# Side-chain replacements in a nanobody against a Methylobacterium protein

The target is a protein of unassigned function from Methylobacterium, or possibly one domain of it.

Target sequence: MNEMIAQPSPSSDPARLALTESALAAADGLWRAEMLRNYGPDGVLSYAYAPEGQGGLGTLLRRTYEARRIAIALWRQERRRG

Starting nanobody, numbered sequentially along its chain: EVQLVESGGGVVQPGGSLRLSCAASGFTFSNYIMYWYRQAAGIERELIAAIFSGGLAGYVDSVKGRFTISRDNSENTMYLQMNSLRAEDTGLYYCARVDALGDYSEESDSNKSWGQGTLVTVSS

Predicted starting complex, target first:
Amino acid sequence: MNEMIAQPSPSSDPARLALTESALAAADGLWRAEMLRNYGPDGVLSYAYAPEGQGGLGTLLRRTYEARRIAIALWRQERRRG
Amino acid sequence: EVQLVESGGGVVQPGGSLRLSCAASGFTFSNYIMYWYRQAAGIERELIAAIFSGGLAGYVDSVKGRFTISRDNSENTMYLQMNSLRAEDTGLYYCARVDALGDYSEESDSNKSWGQGTLVTVSS
């Protein structure tokens, strides 16, 4: 019995990296939707790197900003392993 | 109707462990990014852990290595395993859906986004 065929690979860099990329895309989409809702079509262009892009405490914008920040950190961590 | 119910809090000694649960209903739980927050007395709620729909988890530095977030999508339940508890971990613990309702002025029902929380007391 071939163990390499029968066992899932827990450390495949391409599979782990793809998972972090998908998480980042999802979080980024949520944040962009909130930027549009809060600031209109120019929100991301105007405020992506400004305090306005972080949102106030307790706001949905802040929640999506934090999810995106966590996703970026996880993605960077996985890239460094590769 | 979206509902999130926290449970599993209690009184423990420093170094002890607790497992919190967040029972979710009213939405397709497996599709959502979920958070644990905590709130000490007199302090604003702080994000401590997140779990993505695919199961990836992220933590703030103060809990990394001690707390583990997980989800059971078949039971619509998220968990927080808390080990090596410290006095600083004392507070109310809340779960939240990342894209769930925040403070919308038109809605005026922002408190519906939060459950009652579950109290964790680390006695020292």

Every structure and binding outcome here is a computed prediction, not a measurement.

## 1. V98T and G102H

In the binder's CDR3 loop, Val98 rests against target Arg63, and Gly102 grazes target Leu60. When introduced into this binder, V98T and G102H are predicted to impair binding severely. No reliable pose emerges. Threonine may put a hydroxyl where a nonpolar group fits better, or histidine may crowd the loop. The starting design remains the parent.

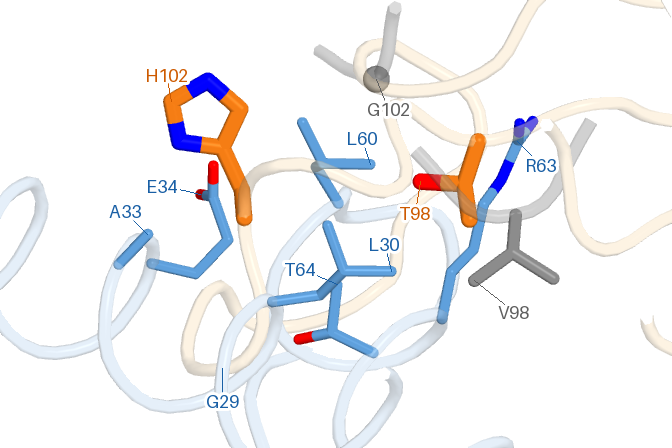
V98T and G102H near target Leu60 and Arg63, with old side chains gray, new ones orange and target residues blue. Here and below, any dashes link polar atoms that lie close in one sampled model; the text goes by what most predictions agree on, which may be fewer bonds.

## 2. Y35F and L56I

Binder Tyr35, in CDR1, lies against target Arg63 and Ala67 and hydrogen-bonds to their backbone. Leu56, in CDR2, touches target Leu19 and Thr20. The predicted change for Y35F and L56I is an increase in binding, making this the parent.

Phe35 loses the hydrogen bonds but keeps the packing and adds target Glu66, while Ile56 adds target Leu74. Binder Ile33 now meets target Ala67, and binder Tyr37 hydrogen-bonds to Glu66. Broader packing may outweigh the lost bonds, though neither replacement is tested alone.

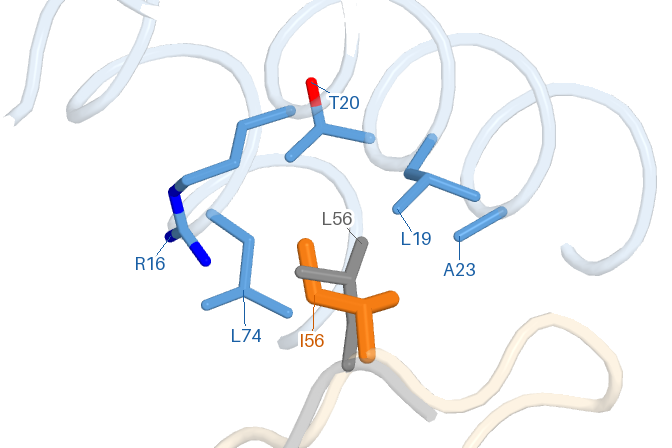
L56I beside target Leu19, Thr20 and Leu74.

## 3. F52I and A100D

Phe52, in CDR2, covers target Ala23, Ala67, Ile70, Ala71 and Leu74, whereas Ala100, in CDR3, has no lasting contact. The predicted call on F52I and A100D is sharply reduced binding. The variant cannot be placed confidently. Isoleucine may fit this hydrophobic patch less well than a flat ring, and aspartate's charge could add a cost.

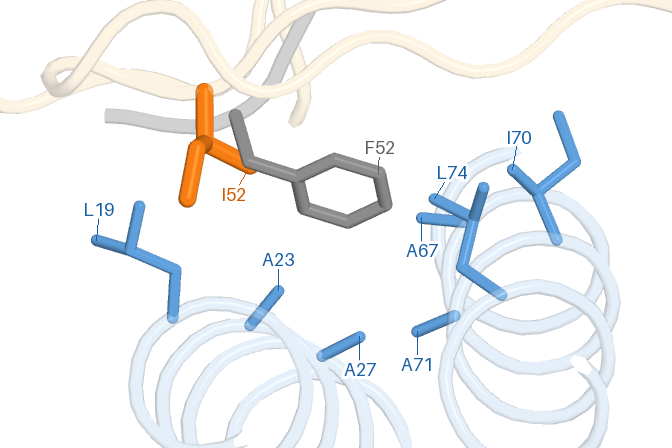
F52I among target Ala23, Ile70, Ala71 and Leu74.

## 4. F52R and R97K

Binder Phe52 occupies that same patch, and Arg97, in CDR3, makes a backbone hydrogen bond to target Arg63. With F52R and R97K, modelled binding weakens greatly, leaving no dependable pose. Lysine could preserve a backbone bond, so burying arginine's charge among nonpolar residues seems the likelier problem.

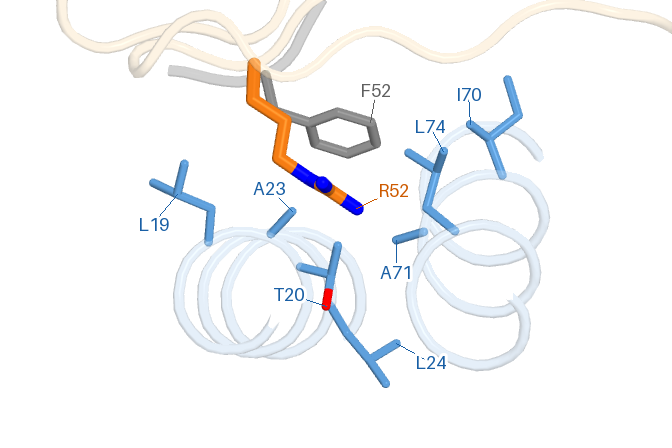
F52R near target Ala23, Ile70 and Leu74.

## 5. V98L and L101G

In CDR3, Val98 contacts target Arg63 and Thr64, while Leu101 has no steady partner. Predicted affinity for V98L and L101G is improved, and both carry forward.

Leu98 keeps those contacts and reaches target Leu30. Gly101 stays unengaged, and binder Phe35 loses target Glu66. Leucine's longer hydrophobic reach is a plausible cause, although glycine could also relax the loop.

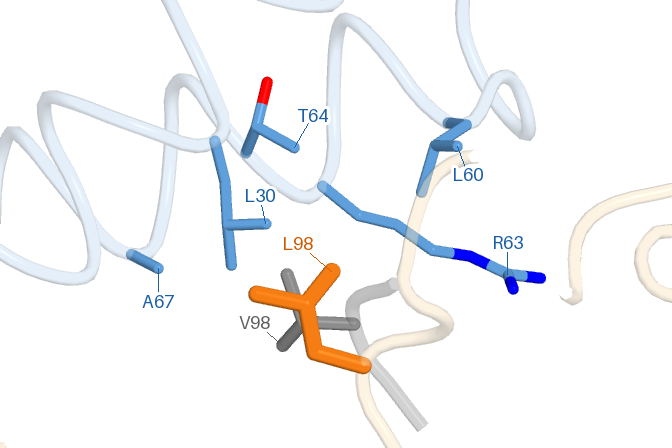
V98L beside target Leu30, Arg63 and Thr64.

## 6. L98F and D99E

Binder Leu98 sits among target Leu30, Arg63 and Thr64, and neighbouring Asp99 brushes target Leu60 and Arg63. Carrying L98F and D99E, the binder is expected to attach far less firmly. Its placement becomes uncertain, perhaps because a rigid ring cannot fit where leucine does.

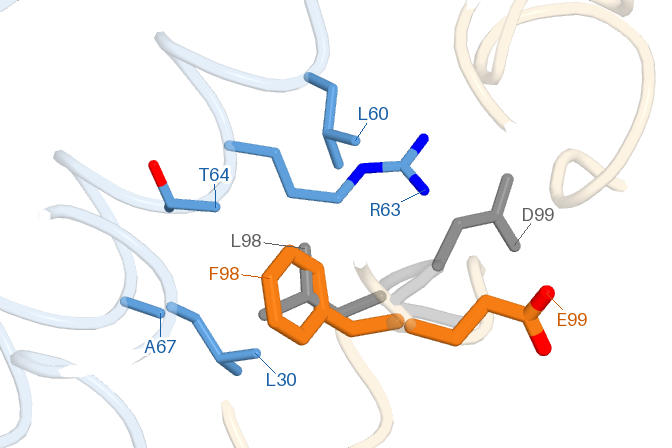
L98F and D99E near target Leu30, Leu60 and Arg63.

## 7. G58F and D109Q

Binder Gly58, in CDR2, skims target Ile70 and Leu74, while Asp109, in CDR3, skims target Gly58, Thr59 and Leu60. Introducing G58F and D109Q is predicted to impair binding heavily.

Phe58 presses against Ile70 and Leu74, Gln109 has no stable contact, and binder Tyr104 gains target Leu30. These contacts do not explain the loss, and show that added packing need not help.

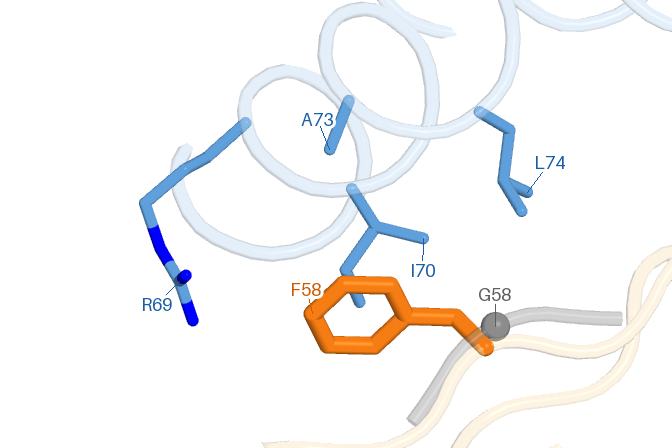
G58F beside target Ile70 and Leu74.

## 8. I56E and D99E

Binder Ile56 lies on target Leu19, Thr20 and Leu74, and Asp99 lightly touches target Leu60 and Arg63. The computed change for I56E and D99E is a large decrease in binding.

Glu56 keeps Leu19 and Thr20 but loses Leu74, and Glu99 only grazes target Leu30. Binder Tyr104 and Asn111 pick up target Leu30 and Leu60, respectively. Those gains may not repay the cost of stripping water from a carboxylate on a largely nonpolar surface.

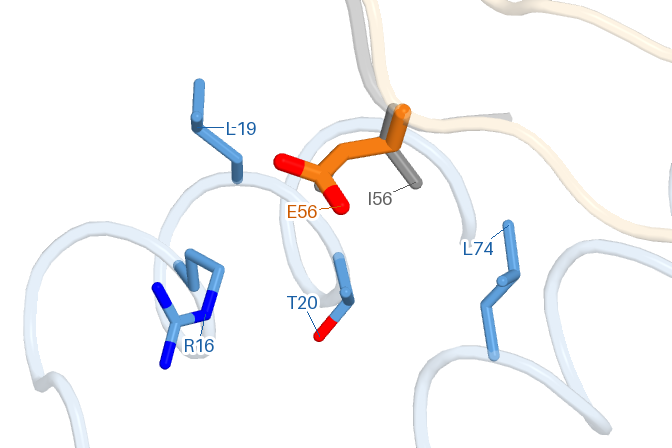
I56E near target Leu19, Thr20 and Leu74.

## 9. F52L and G58A

Binder Phe52 contacts target Ala23, Ala67, Ile70 and Ala71, with binder Gly58 just reaching target Ile70 and Leu74. The prediction for F52L and G58A is much reduced binding. No convincing pose is found. Leucine may underfill the ring's space, or the loop may need glycine's backbone freedom.

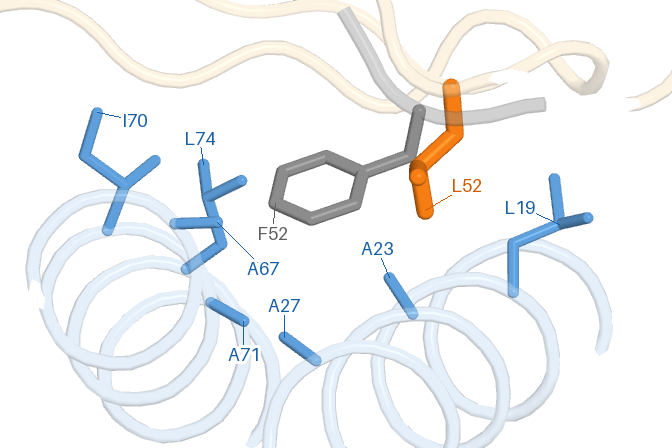
F52L among target Ala23, Ala67, Ile70 and Ala71.

## 10. I33L and F52Y

Ile33, in CDR1, has marginal contact with target Leu30, while binder Phe52 fills the alanine-rich patch. With I33L and F52Y, predicted binding weakens sharply, and the complex is unresolved. Tyrosine keeps the ring, but its hydroxyl may lack a partner here. Altered branching at position 33 could also matter.

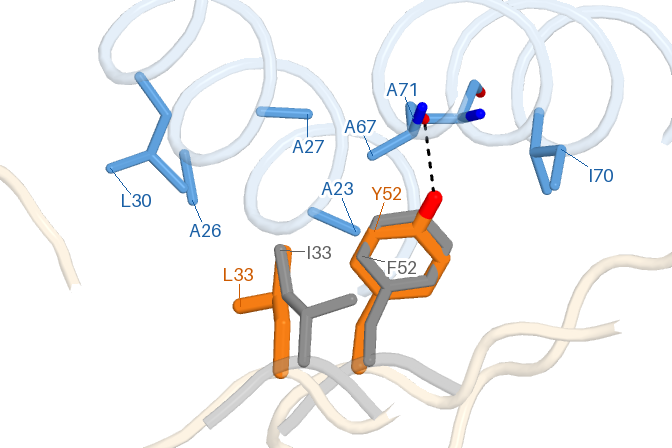
F52Y and I33L near target Ala23, Leu30 and Ile70.

## 11. Y32S and G101K

Neither Tyr32 in CDR1 nor Gly101 in CDR3 touches the target consistently. For Y32S and G101K, predicted affinity is improved, and this variant becomes the parent. Ser32 and Lys101 make no steady contact either, so direct contacts cannot explain the gain. The pose shifts, suggesting an indirect effect.

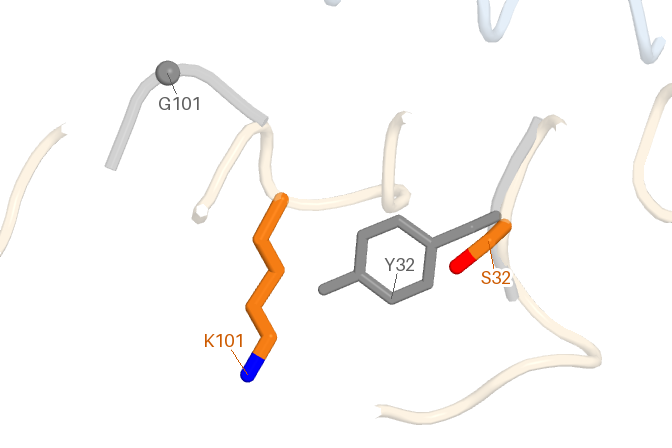
G101K and Y32S, with no target residue close enough to draw.

## 12. A50F and A57V

In CDR2, Ala50 brushes target Ile70 and Ala57 brushes target Leu74. Carrying A50F and A57V, the binder is predicted to hold much less firmly. There is no trustworthy pose to inspect, but the larger side chains may crowd the loop against the target helix.

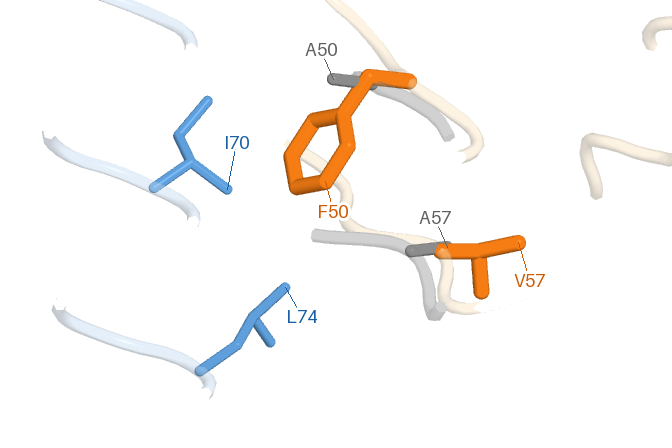
A50F and A57V beside target Ile70 and Leu74.

## 13. I56P and L98V

Binder Ile56 now contacts target Arg16, Thr20 and Leu74, and Leu98 contacts target Leu30, Arg63 and Thr64. Introduced together, I56P and L98V impair predicted binding.

Pro56 touches only target Leu19 and Thr20. Val98 keeps leucine's partners and adds target Leu60. The lost contacts at position 56, or proline's constrained backbone, may be responsible, though a cost from shortening Leu98 cannot be excluded.

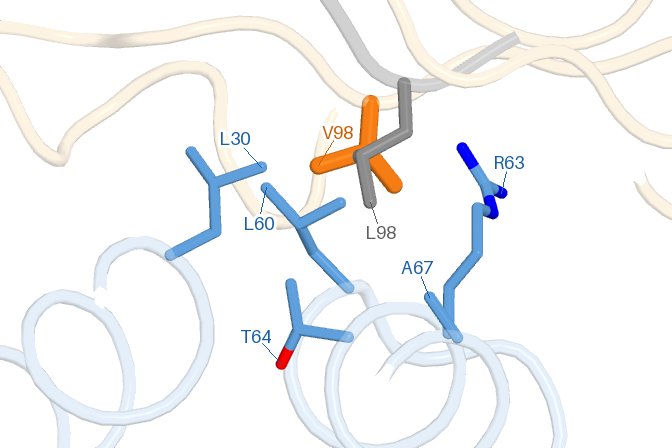
L98V among target Leu30, Leu60, Arg63 and Thr64.

## 14. F52L and Y104T

Binder Phe52 rests on target Ala23, Ile70, Ala71 and Leu74, and Tyr104, in CDR3, on target Leu60. The expected change for F52L and Y104T is a steep decrease in binding. The model finds no reliable arrangement, possibly because removing both rings thins the packing at two separate sites.

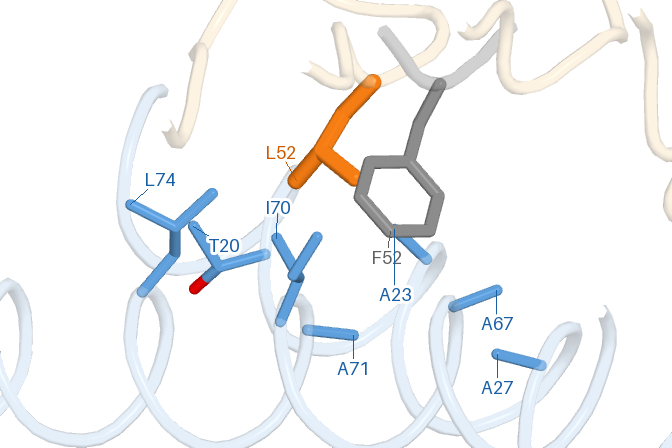
F52L near target Ala23, Ile70, Ala71 and Leu74.

## 15. F35Y and A57T

Binder Phe35 lies against target Arg63 and Ala67, while Ala57 grazes target Leu74. The predicted call on F35Y and A57T is reduced binding.

Tyr35 hydrogen-bonds to the Arg63 backbone but loses Ala67, and Thr57 still grazes Leu74. Binder Tyr37 gains packing with target Glu66, but binder Phe52 loses Leu74 and Leu98 loses Arg63. As variant 2 also suggests, the hydroxyl may cost more in packing than its bond returns.

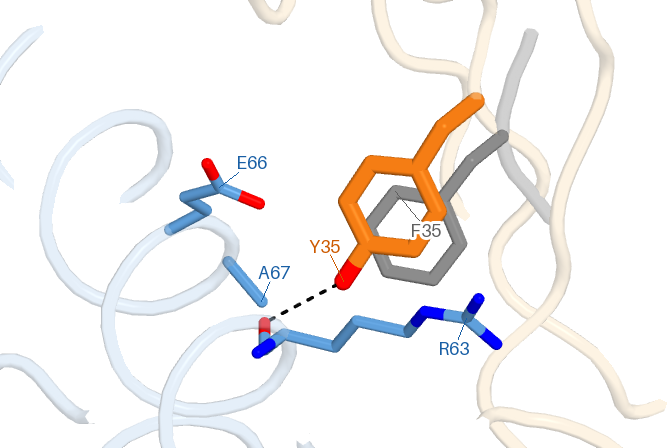
F35Y beside target Arg63, Glu66 and Ala67.

## 16. G54M and A57L

In CDR2, Gly54 just reaches target Leu19, and Ala57 target Leu74. With G54M and A57L, computed binding weakens greatly.

Met54 spreads over target Leu19, Ser22 and Ala23, and binder Leu57 skims target Gln7 and Leu74. Binder Phe52 loses Leu74, so the added bulk may unsettle an existing fit.

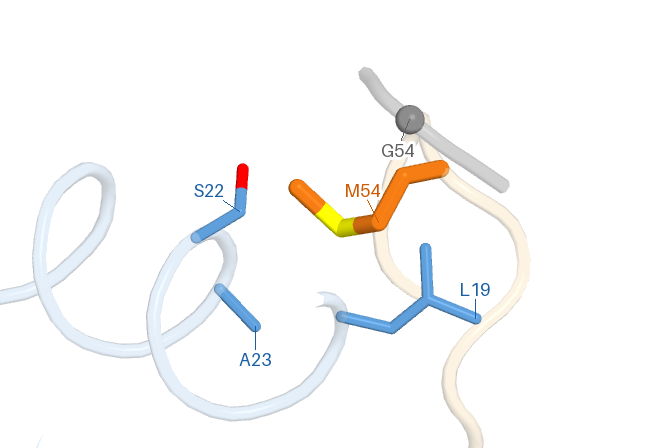
G54M beside target Leu19, Ser22 and Ala23.

## 17. I56Q and G58L

Binder Ile56 meets target Arg16, Thr20 and Leu74, while binder Gly58 lightly touches target Ile70 and Leu74. Predicted affinity for I56Q and G58L is badly compromised, with no clear pose. A polar amide may suit this surface poorly, and leucine may not fit in glycine's place.

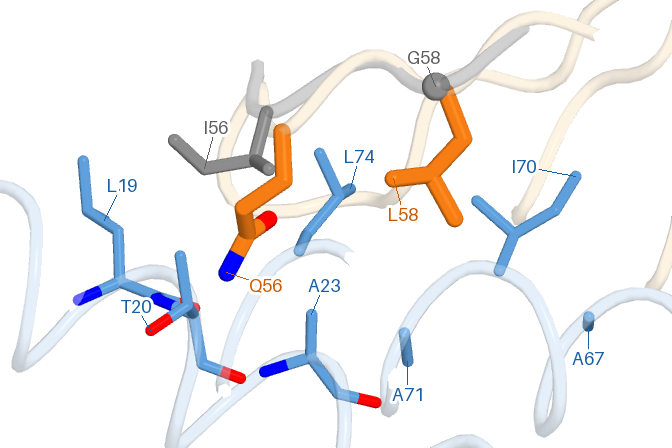
I56Q and G58L near target Thr20, Ile70 and Leu74.

## 18. I33V and L98Y

Binder Ile33 brushes target Leu30 and Ala67, and Leu98 nestles among target Leu30, Arg63 and Thr64. Carrying I33V and L98Y, the binder is expected to attach far less firmly. Its position is uncertain. As in variant 6, an aromatic ring at position 98 may be too bulky, although trimming Ile33 could contribute.

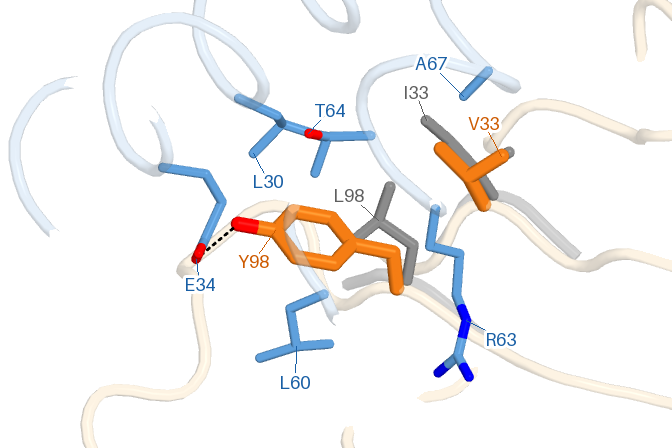
L98Y and I33V near target Leu30, Arg63, Thr64 and Ala67.

## What this target wants from a binder

The best design is variant 11, which differs from the start by Y32S, Y35F, L56I, V98L and L101K. Its predicted binding is far better, and its interface is modelled with moderate confidence.

Final sequence: EVQLVESGGGVVQPGGSLRLSCAASGFTFSNSIMFWYRQAAGIERELIAAIFSGGIAGYVDSVKGRFTISRDNSENTMYLQMNSLRAEDTGLYYCARLDAKGDYSEESDSNKSWGQGTLVTVSS

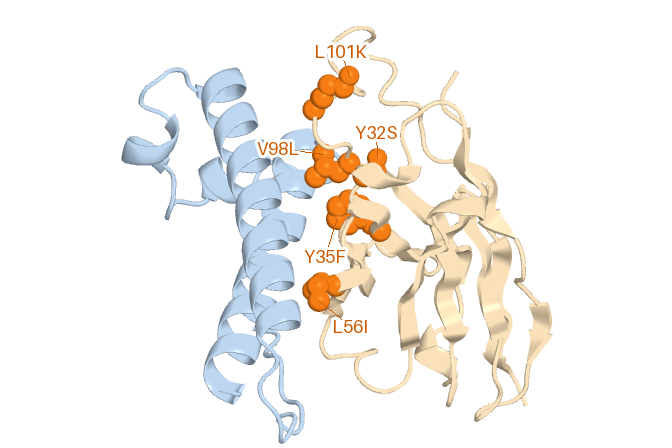
The final complex, with the target pale blue, the binder pale orange and side chains that differ from the start as orange spheres.

Because replacements come in pairs, preferences at single positions are inferences. The predictions favor closely fitted hydrophobic side chains against the target's helices. Binder Phe52 covers target Ala23, Ile70, Ala71 and Leu74, and every variant replacing it fares much worse. Around it, they favor phenylalanine over tyrosine at binder position 35, isoleucine at 56, and leucine at 98.

Polar contacts complete the modelled interface: binder Tyr37 hydrogen-bonds to target Glu66, binder Arg97 makes a backbone bond to target Arg63, and binder Glu106 forms a salt bridge with target Arg37, despite the like charge of target Glu34 nearby.

The predictions disfavor polar residues or proline at binder position 56, aromatic rings or threonine at 98, and extra bulk at 50, 54, 57 and 58, even when that bulk adds contacts.